Designing a nanobody against a carrier domain protein

The target is a carrier domain-containing protein from Pseudomonadota.

Target sequence: MSSTAQPPIPASGDASEQSPIEKELAVLLVNALNLEVAPEDIVPTDPLYGEGLGLDSIDILEVALEVSRRYGFQLRSDDERNQQIFQSLRTLATHVAEHRVAT

Starting nanobody, numbered sequentially like the target: QVQLVESGGGLVQAGGSLRLSCAASGITSSIAAMGWYRQAPGKERELVAGISLLRGSTYYADSVKGRFTISRDNAKNTVYLQMNSLKPEDTAVYYCAAESKAGLYDFYWGQGTQVTVSS

Folding the sequences together gives this model.
């Protein structure tokens, strides 16, 4: 058992490189929303909503439910906090890393 | 420039049903999602149900799951809320909301329609 260590953090500021948790969340996004983009093609710092992936607030609520179920903590429906959390794949991953329940 | 017109509210006995309609007009190609919020006197406005117009994702508040159904008619730019098994706690003004593609939580709002559920 050699590699249950926390996933390596990508080089700071590398917008194109997904960390291990970002890869997990990219797959979650694509599957939950049936997106047509490949998970590996999601740029971690690109906006999820608006001009980026074009997610709307209902899409984000669906993802929030799946993240809560998968990682064992509750994302609130508070619009202000969700706008910050779901800004990008990276901001979502940071929030998940800070709050996930250890199993 | 999107206008939303709600209809279908009214007075109904507990256990009854109502169907709300929200017709969108104006630049409707700019709408990403539509939904229903409600506000009872002295309470904050809460999201009841929503639907993504592009992806079809749906959301329901826990208090209405299994009783309310949101649906859409793309040909008429209209979204419906079928409300079954109504309870006095569902009494509120129901507002249609449309989210612009321009930004997250950038909403247009209808004027609201009253739903009153008597016991």
């Amino acid at each position: 058992m050699s590699s249950t260590a926390q996933p390596p953090i990508p080089a700071s500021g590398d917008a194109s490189e997904q960390s291990p948790i970002e890869k997990e969340l990219a797959v979650l996004l694509v599957n939950a929303l049936n997106l047509e983009v490949a998970p590996e093609d999601i740029v971690p710092t690109d906006p999820l909503y608006g001009e980026g992936l074009g997610l709307d607030s209902i899409d984000i609520l669906e993802v929030a439910l799946e993240v809560s179920r998968r990682y064992g903590f509750q994302l609130r429906s508070d619009d202000e906090r969700n706008q910050q959390i779901f800004q990008s794949l990276r901001t979502l991953a940071t929030h998940v890393a800070e709050h996930r329940v250890a199993t | 420039q999107v206008q939303l017109v709600e209809s279908g509210g009214g007075l109904v006995q507990a256990g009854g049903s109502l169907r709300l309609s929200c017709a969108a007009s104006g630049i409707t190609s700019s709408i990403a999602a539509m939904g229903w919020y409600r506000q009872a006197p002295g309470k904050e406005r809460e999201l009841v149900a929503g639907i993504s117009l592009l992806r079809g994702s749906t959301y329901y508040a826990d208090s209405v799951k299994g009783r309310f159904t949101i649906s859409r008619d793309n040909a008429k730019n209209t979204v419906y809320l079928q409300m079954n098994s109504l309870k006095p706690e569902d009494t509120a003004v129901y507002y249609c909301a449309a989210e612009s593609k321009a930004g997250l939580y950038d909403f247009y709002w209808g004027q609201g329609t009253q739903v009153t559920v008597s016991s």

All structures and changes in binding described here are computed, not measured.

Round 1. Binder G50, in CDR2, only grazes target I58. What is G50V likely to do to binding? Prediction: Likely diminish it greatly. The model finds no convincing bound arrangement, perhaps because there is no room for a branched side chain here. The starting design remains the reference.

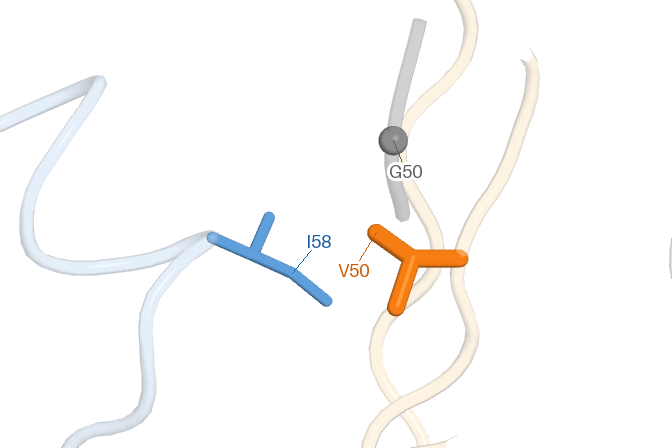
G50V beside target I58, with the old side chain gray, the new one orange and target residues blue. Dashes in these pictures mark polar contacts in a single prediction; only those that persist from model to model count as bonds in the text.

Round 2. Binder R55, in CDR2, rests on target L35, hydrogen-bonds to the backbone of target L53 and G54, and forms a salt bridge with target D59. Would R55Y disrupt binding? Prediction: No, it enhances binding. The tyrosine keeps the bond to target L53 and lies against target L35, L55 and D59. Elsewhere, binder S52 gains a hydrogen bond to target D59, binder S57 settles against that same residue, and binder Y105 bonds to target N82. An aromatic ring probably suits this leucine-rich patch well enough to outweigh the lost salt bridge. This variant becomes the reference.

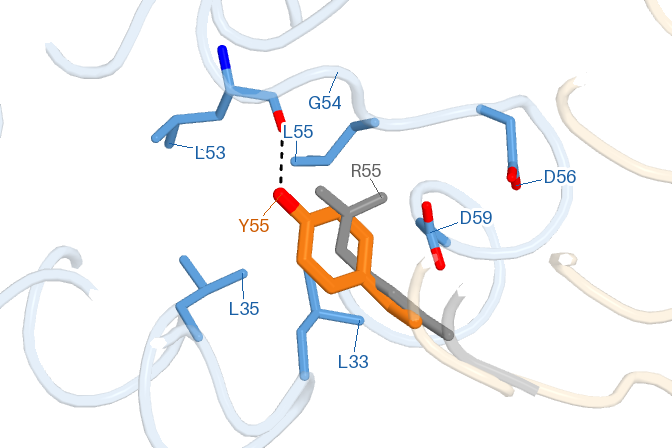
R55Y with target L35, L53, G54, L55 and D59.

Round 3. Binder S52, in CDR2, hydrogen-bonds to target D56 and D59. Binder E99, in CDR3, sits near the like charge of target D56 and bonds to the side chain and backbone of target S57. Will S52N with E99A let the binder engage more strongly? Prediction: No, far less strongly. No reliable complex emerges. Alanine removes the charge clash but cannot make glutamate's hydrogen bonds, and asparagine may crowd position 52. Either could be responsible, and both are dropped.

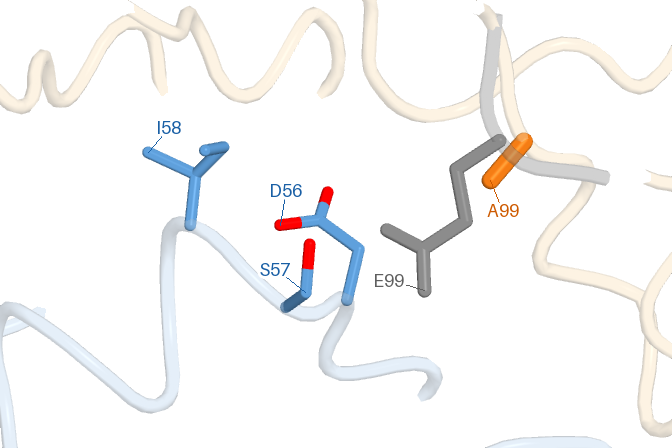
E99A, overlaid on the reference pose, with target D56, S57 and I58.

Round 4. Binder Y105, in CDR3, lies against target S57, D79, N82 and Q83 and hydrogen-bonds to N82. Is Y105E worth synthesizing for tighter binding? Prediction: No, it probably binds much worse. The model cannot place the binder with confidence. Glutamate gives up the ring's broad surface and may be repelled by target D79. The tyrosine stays.

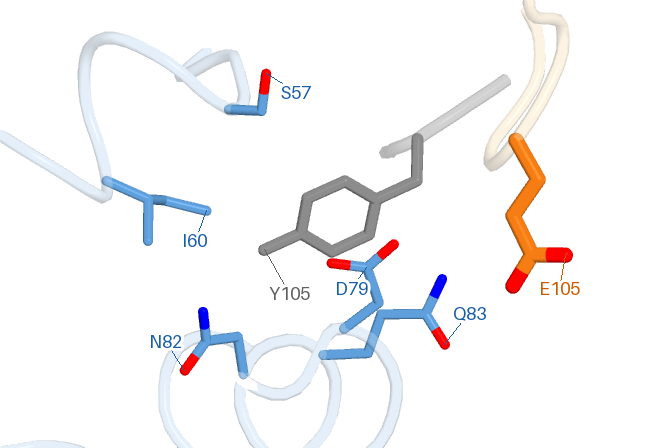
Y105E, overlaid on the reference pose, with target S57, D79, N82 and Q83.

Round 5. Binder Y55 covers target L35, L55 and D59, while binder Y105 covers target S57, D79, N82 and Q83. True or false: Y55R with Y105G would boost affinity. Prediction: False; affinity falls sharply. No dependable pose is found, and neither substitution is kept. This variant is simply the starting design plus Y105G, and the start does dock, which points to the missing ring at 105 as the main cause.

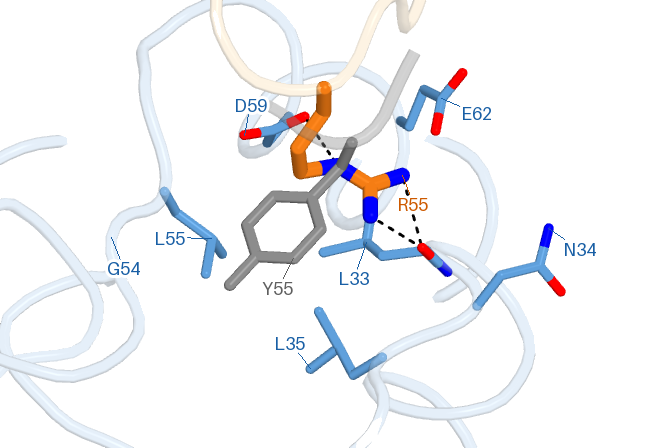
Y55R with target L35, G54, L55 and D59.

Round 6. Binder Y55 hydrogen-bonds to the backbone of target L53, and binder E99 bonds to target S57 beside target D56. What are Y55I and E99H together likely to do to binding? Prediction: Likely weaken it severely. The binding mode becomes uncertain. Isoleucine cannot form the tyrosine's bond, and histidine may fit target S57 poorly, but their effects cannot be separated. The reference is unchanged.

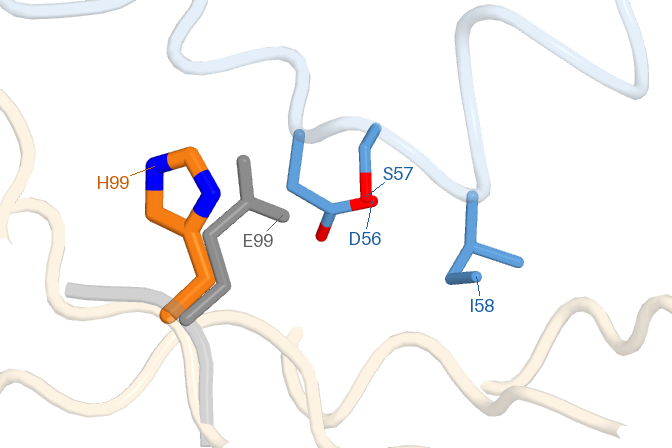
E99H, overlaid on the reference pose, with target D56, S57 and I58.

Round 7. Binder G50 makes only slight contact with target I58. Would G50I disrupt binding? Prediction: Yes, binding is badly disrupted. As with valine, no credible complex forms. Both results suggest that branched bulk does not fit here, even next to a hydrophobic target residue. Glycine is retained.

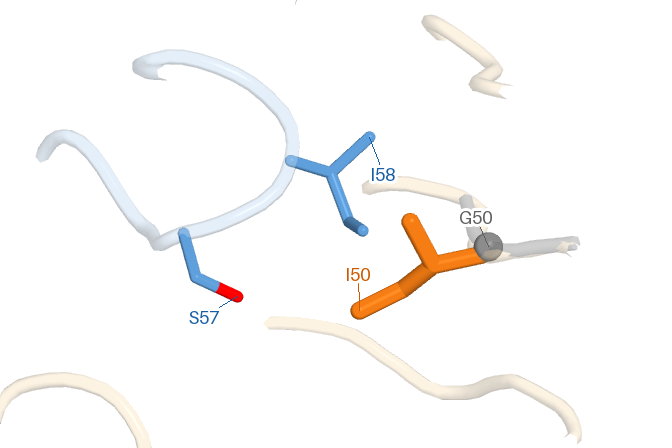
G50I, overlaid on the reference pose, with target S57 and I58.

Round 8. Binder A32, in CDR1, just brushes target D56. Will A32R let the binder engage more strongly? Prediction: No, much less strongly. The model settles on no trustworthy pose. Arginine could in principle pair with the aspartate, but it may be too long for the space. Alanine stays.

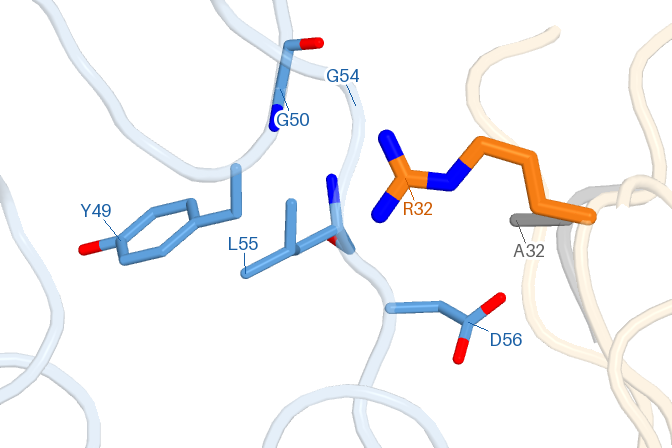
A32R, overlaid on the reference pose, with target Y49, G54, L55 and D56.

Round 9. Binder Y55 bonds to the backbone of target L53. Binder L104, in CDR3, nestles among target Y49, D56, S57, I60 and Q83, and its backbone hydrogen-bonds to Q83. Is the Y55F and L104I variant worth synthesizing? Prediction: No, it probably binds worse. Phenylalanine keeps the ring's packing but loses the hydrogen bond. Isoleucine loses the contact with target D56 and the bond to target Q83. Either loss could explain the decline, and neither substitution is carried forward.

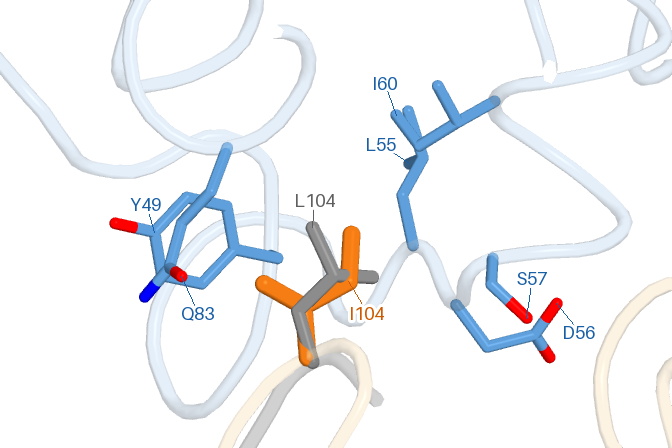
L104I with target Y49, D56, S57, I60 and Q83.

Round 10. Binder Y59, in CDR2, leans on target I58 and L61, and binder L104 fills the hollow by target Y49 and I60. True or false: Y59N with L104D would boost affinity. Prediction: False; affinity drops steeply. No confident docking results. Both substitutions put small polar groups against hydrophobic surface, and the aspartate would also approach target D56, so either may be at fault. The reference stands.

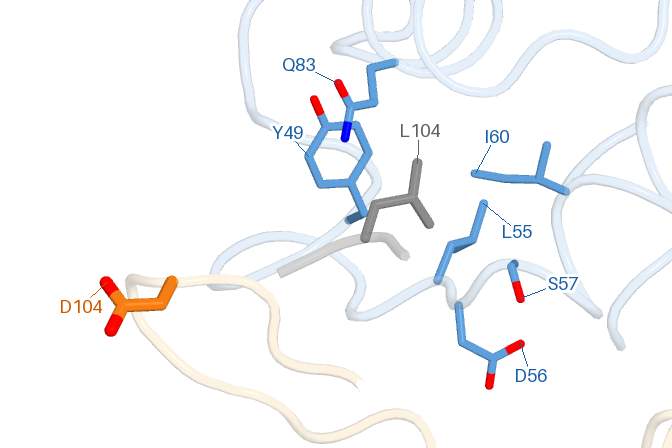
L104D, overlaid on the reference pose, with target Y49, D56, I60 and Q83.

Round 11. Binder Y105 hydrogen-bonds to target N82 and also touches target S57, D79 and Q83. What is Y105F likely to do to binding? Prediction: Likely diminish it. Phenylalanine still meets target S57 and Q83 but no longer reaches D79 or N82. The hydroxyl appears to secure the ring at this polar edge, so tyrosine is kept.

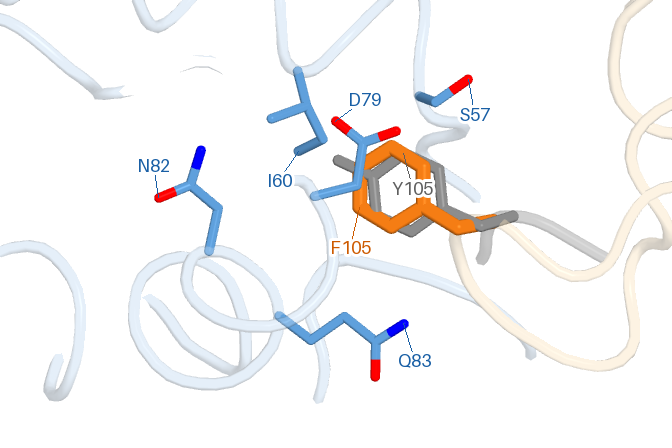
Y105F with target S57, D79, N82 and Q83.

Round 12. Binder L104 sits against target Y49, D56, S57, I60 and Q83. Would L104Q disrupt binding? Prediction: Yes, binding is heavily disrupted. The model offers no reliable placement. Glutamine is close to leucine in size, so the likely trouble is burying a polar amide against target Y49 and I60. Leucine remains.

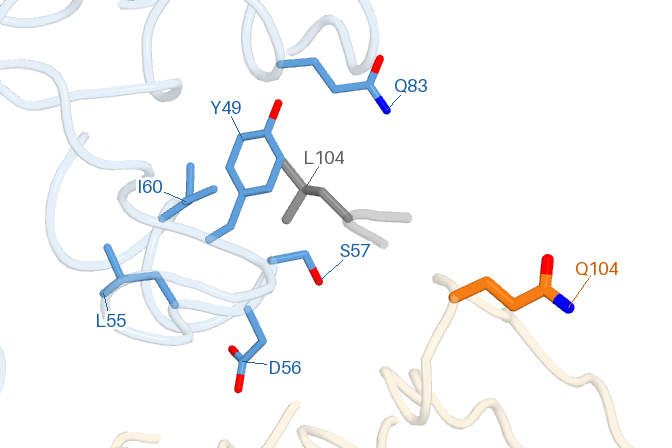
L104Q, overlaid on the reference pose, with target Y49, S57, I60 and Q83.

Round 13. Binder S52 bonds to target D56 and D59, while its CDR2 neighbor, binder L53, hardly reaches target D56. Will S52D with L53P let the binder engage more strongly? Prediction: No, far less strongly. No well-defined complex appears. The new aspartate would face two like charges, and proline may distort the loop, though neither is tested alone. Both are discarded.

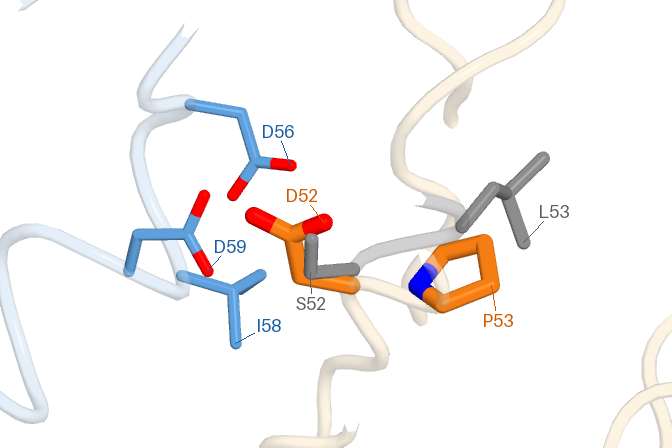
S52D and L53P, overlaid on the reference pose, with target D56, I58 and D59.

Round 14. Binder A33, in CDR1, rests on target D56. Binder S57, in CDR2, touches target I58 and D59 and hydrogen-bonds to D59. Is the A33S and S57T variant worth synthesizing? Prediction: Yes, likely worth it, as binding improves. Binder S33 still rests on target D56. Binder T57 keeps the serine's contacts and adds target L33 and E62, although binder Y55 slips off target D59. Threonine's extra methyl may fill space while its hydroxyl preserves the bond, but the gain belongs to the pair. This variant is the new reference.

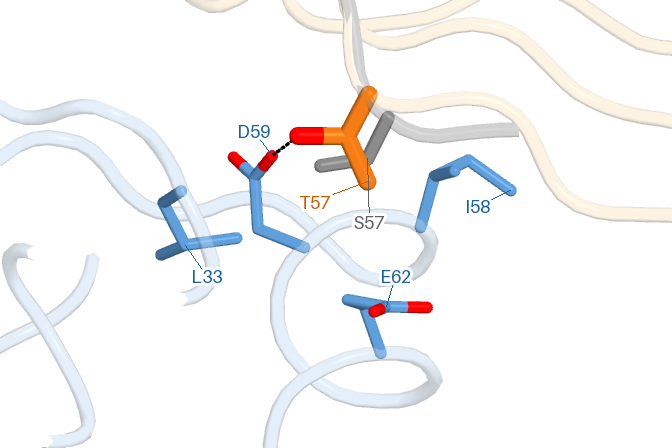
S57T with target L33, I58, D59 and E62.

Round 15. Binder Y105 spans target S57, D79, N82 and Q83, with a hydrogen bond to N82. True or false: Y105H would boost affinity. Prediction: False; affinity goes down a great deal. Histidine only skims target S57 and Q83, and binder L104 loses both its packing on target I60 and its bond to target Q83. The smaller ring seems unable to span the site or support its neighbor. Tyrosine stays.

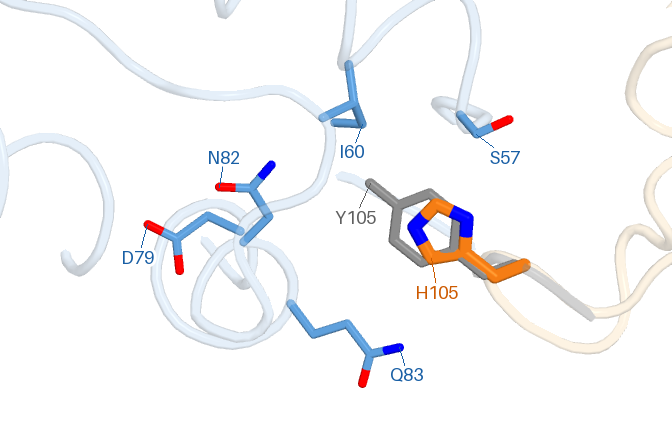
Y105H with target S57, I60, D79, N82 and Q83.

Round 16. In CDR2, binder I51 lightly touches target I58, and binder S52 hydrogen-bonds to target D56 and D59. What are I51L and S52G together likely to do to binding? Prediction: Likely enhance it. Binder L51 remains marginal to the interface, and binder G52 gives up both bonds and only grazes target D56 and I58. The contacts do not explain the gain, though the loop may sit more comfortably. Both substitutions are carried forward.

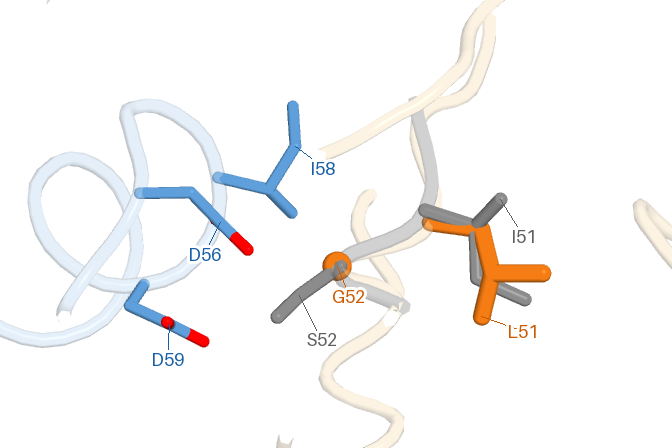
I51L and S52G with target D56, I58 and D59.

The best design is the round 16 variant, carrying A33S, I51L, S52G, R55Y and S57T. Its interface is modelled with confidence, and it is predicted to bind far better than the start.

Final sequence: QVQLVESGGGLVQAGGSLRLSCAASGITSSIASMGWYRQAPGKERELVAGLGLLYGTTYYADSVKGRFTISRDNAKNTVYLQMNSLKPEDTAVYYCAAESKAGLYDFYWGQGTQVTVSS

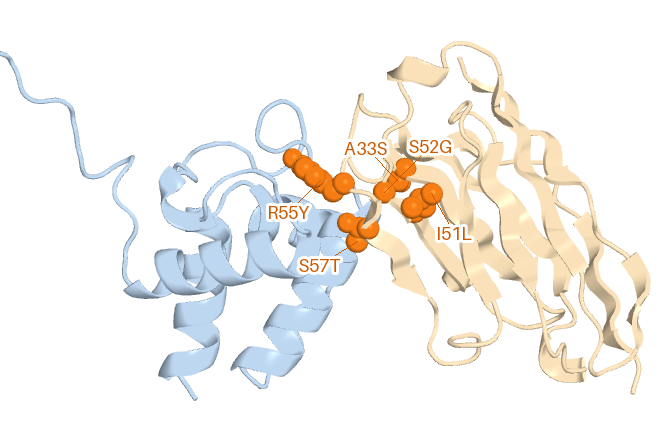
The final complex, with the target pale blue, the binder pale orange and side chains that differ from the start as orange spheres.

What does this target want from a binder? The predictions favor a grip from both sides on the helix that begins around target S57. In CDR3, they favor leucine at 104 against target Y49 and I60, and tyrosine at 105, whose ring and hydroxyl reach target D79, N82 and Q83. Binder E99 bonds to target S57 despite the nearby D56, and both variants that replace it fare badly, though each carries a second substitution.

In CDR2, the predictions favor tyrosine at 55, covering target L35 and L55 and bonding to the backbone of target L53. Threonine at 57 bonds to target D59, and tyrosine at 59 ends up against target L61 and L65. Small residues appear to suit binder positions 32, 33, 50 and 52. The changes to avoid are branched side chains at 50, arginine at 32, polar groups at 104, smaller replacements for Y105, and probably new negative charge facing target D56, D59 or D79.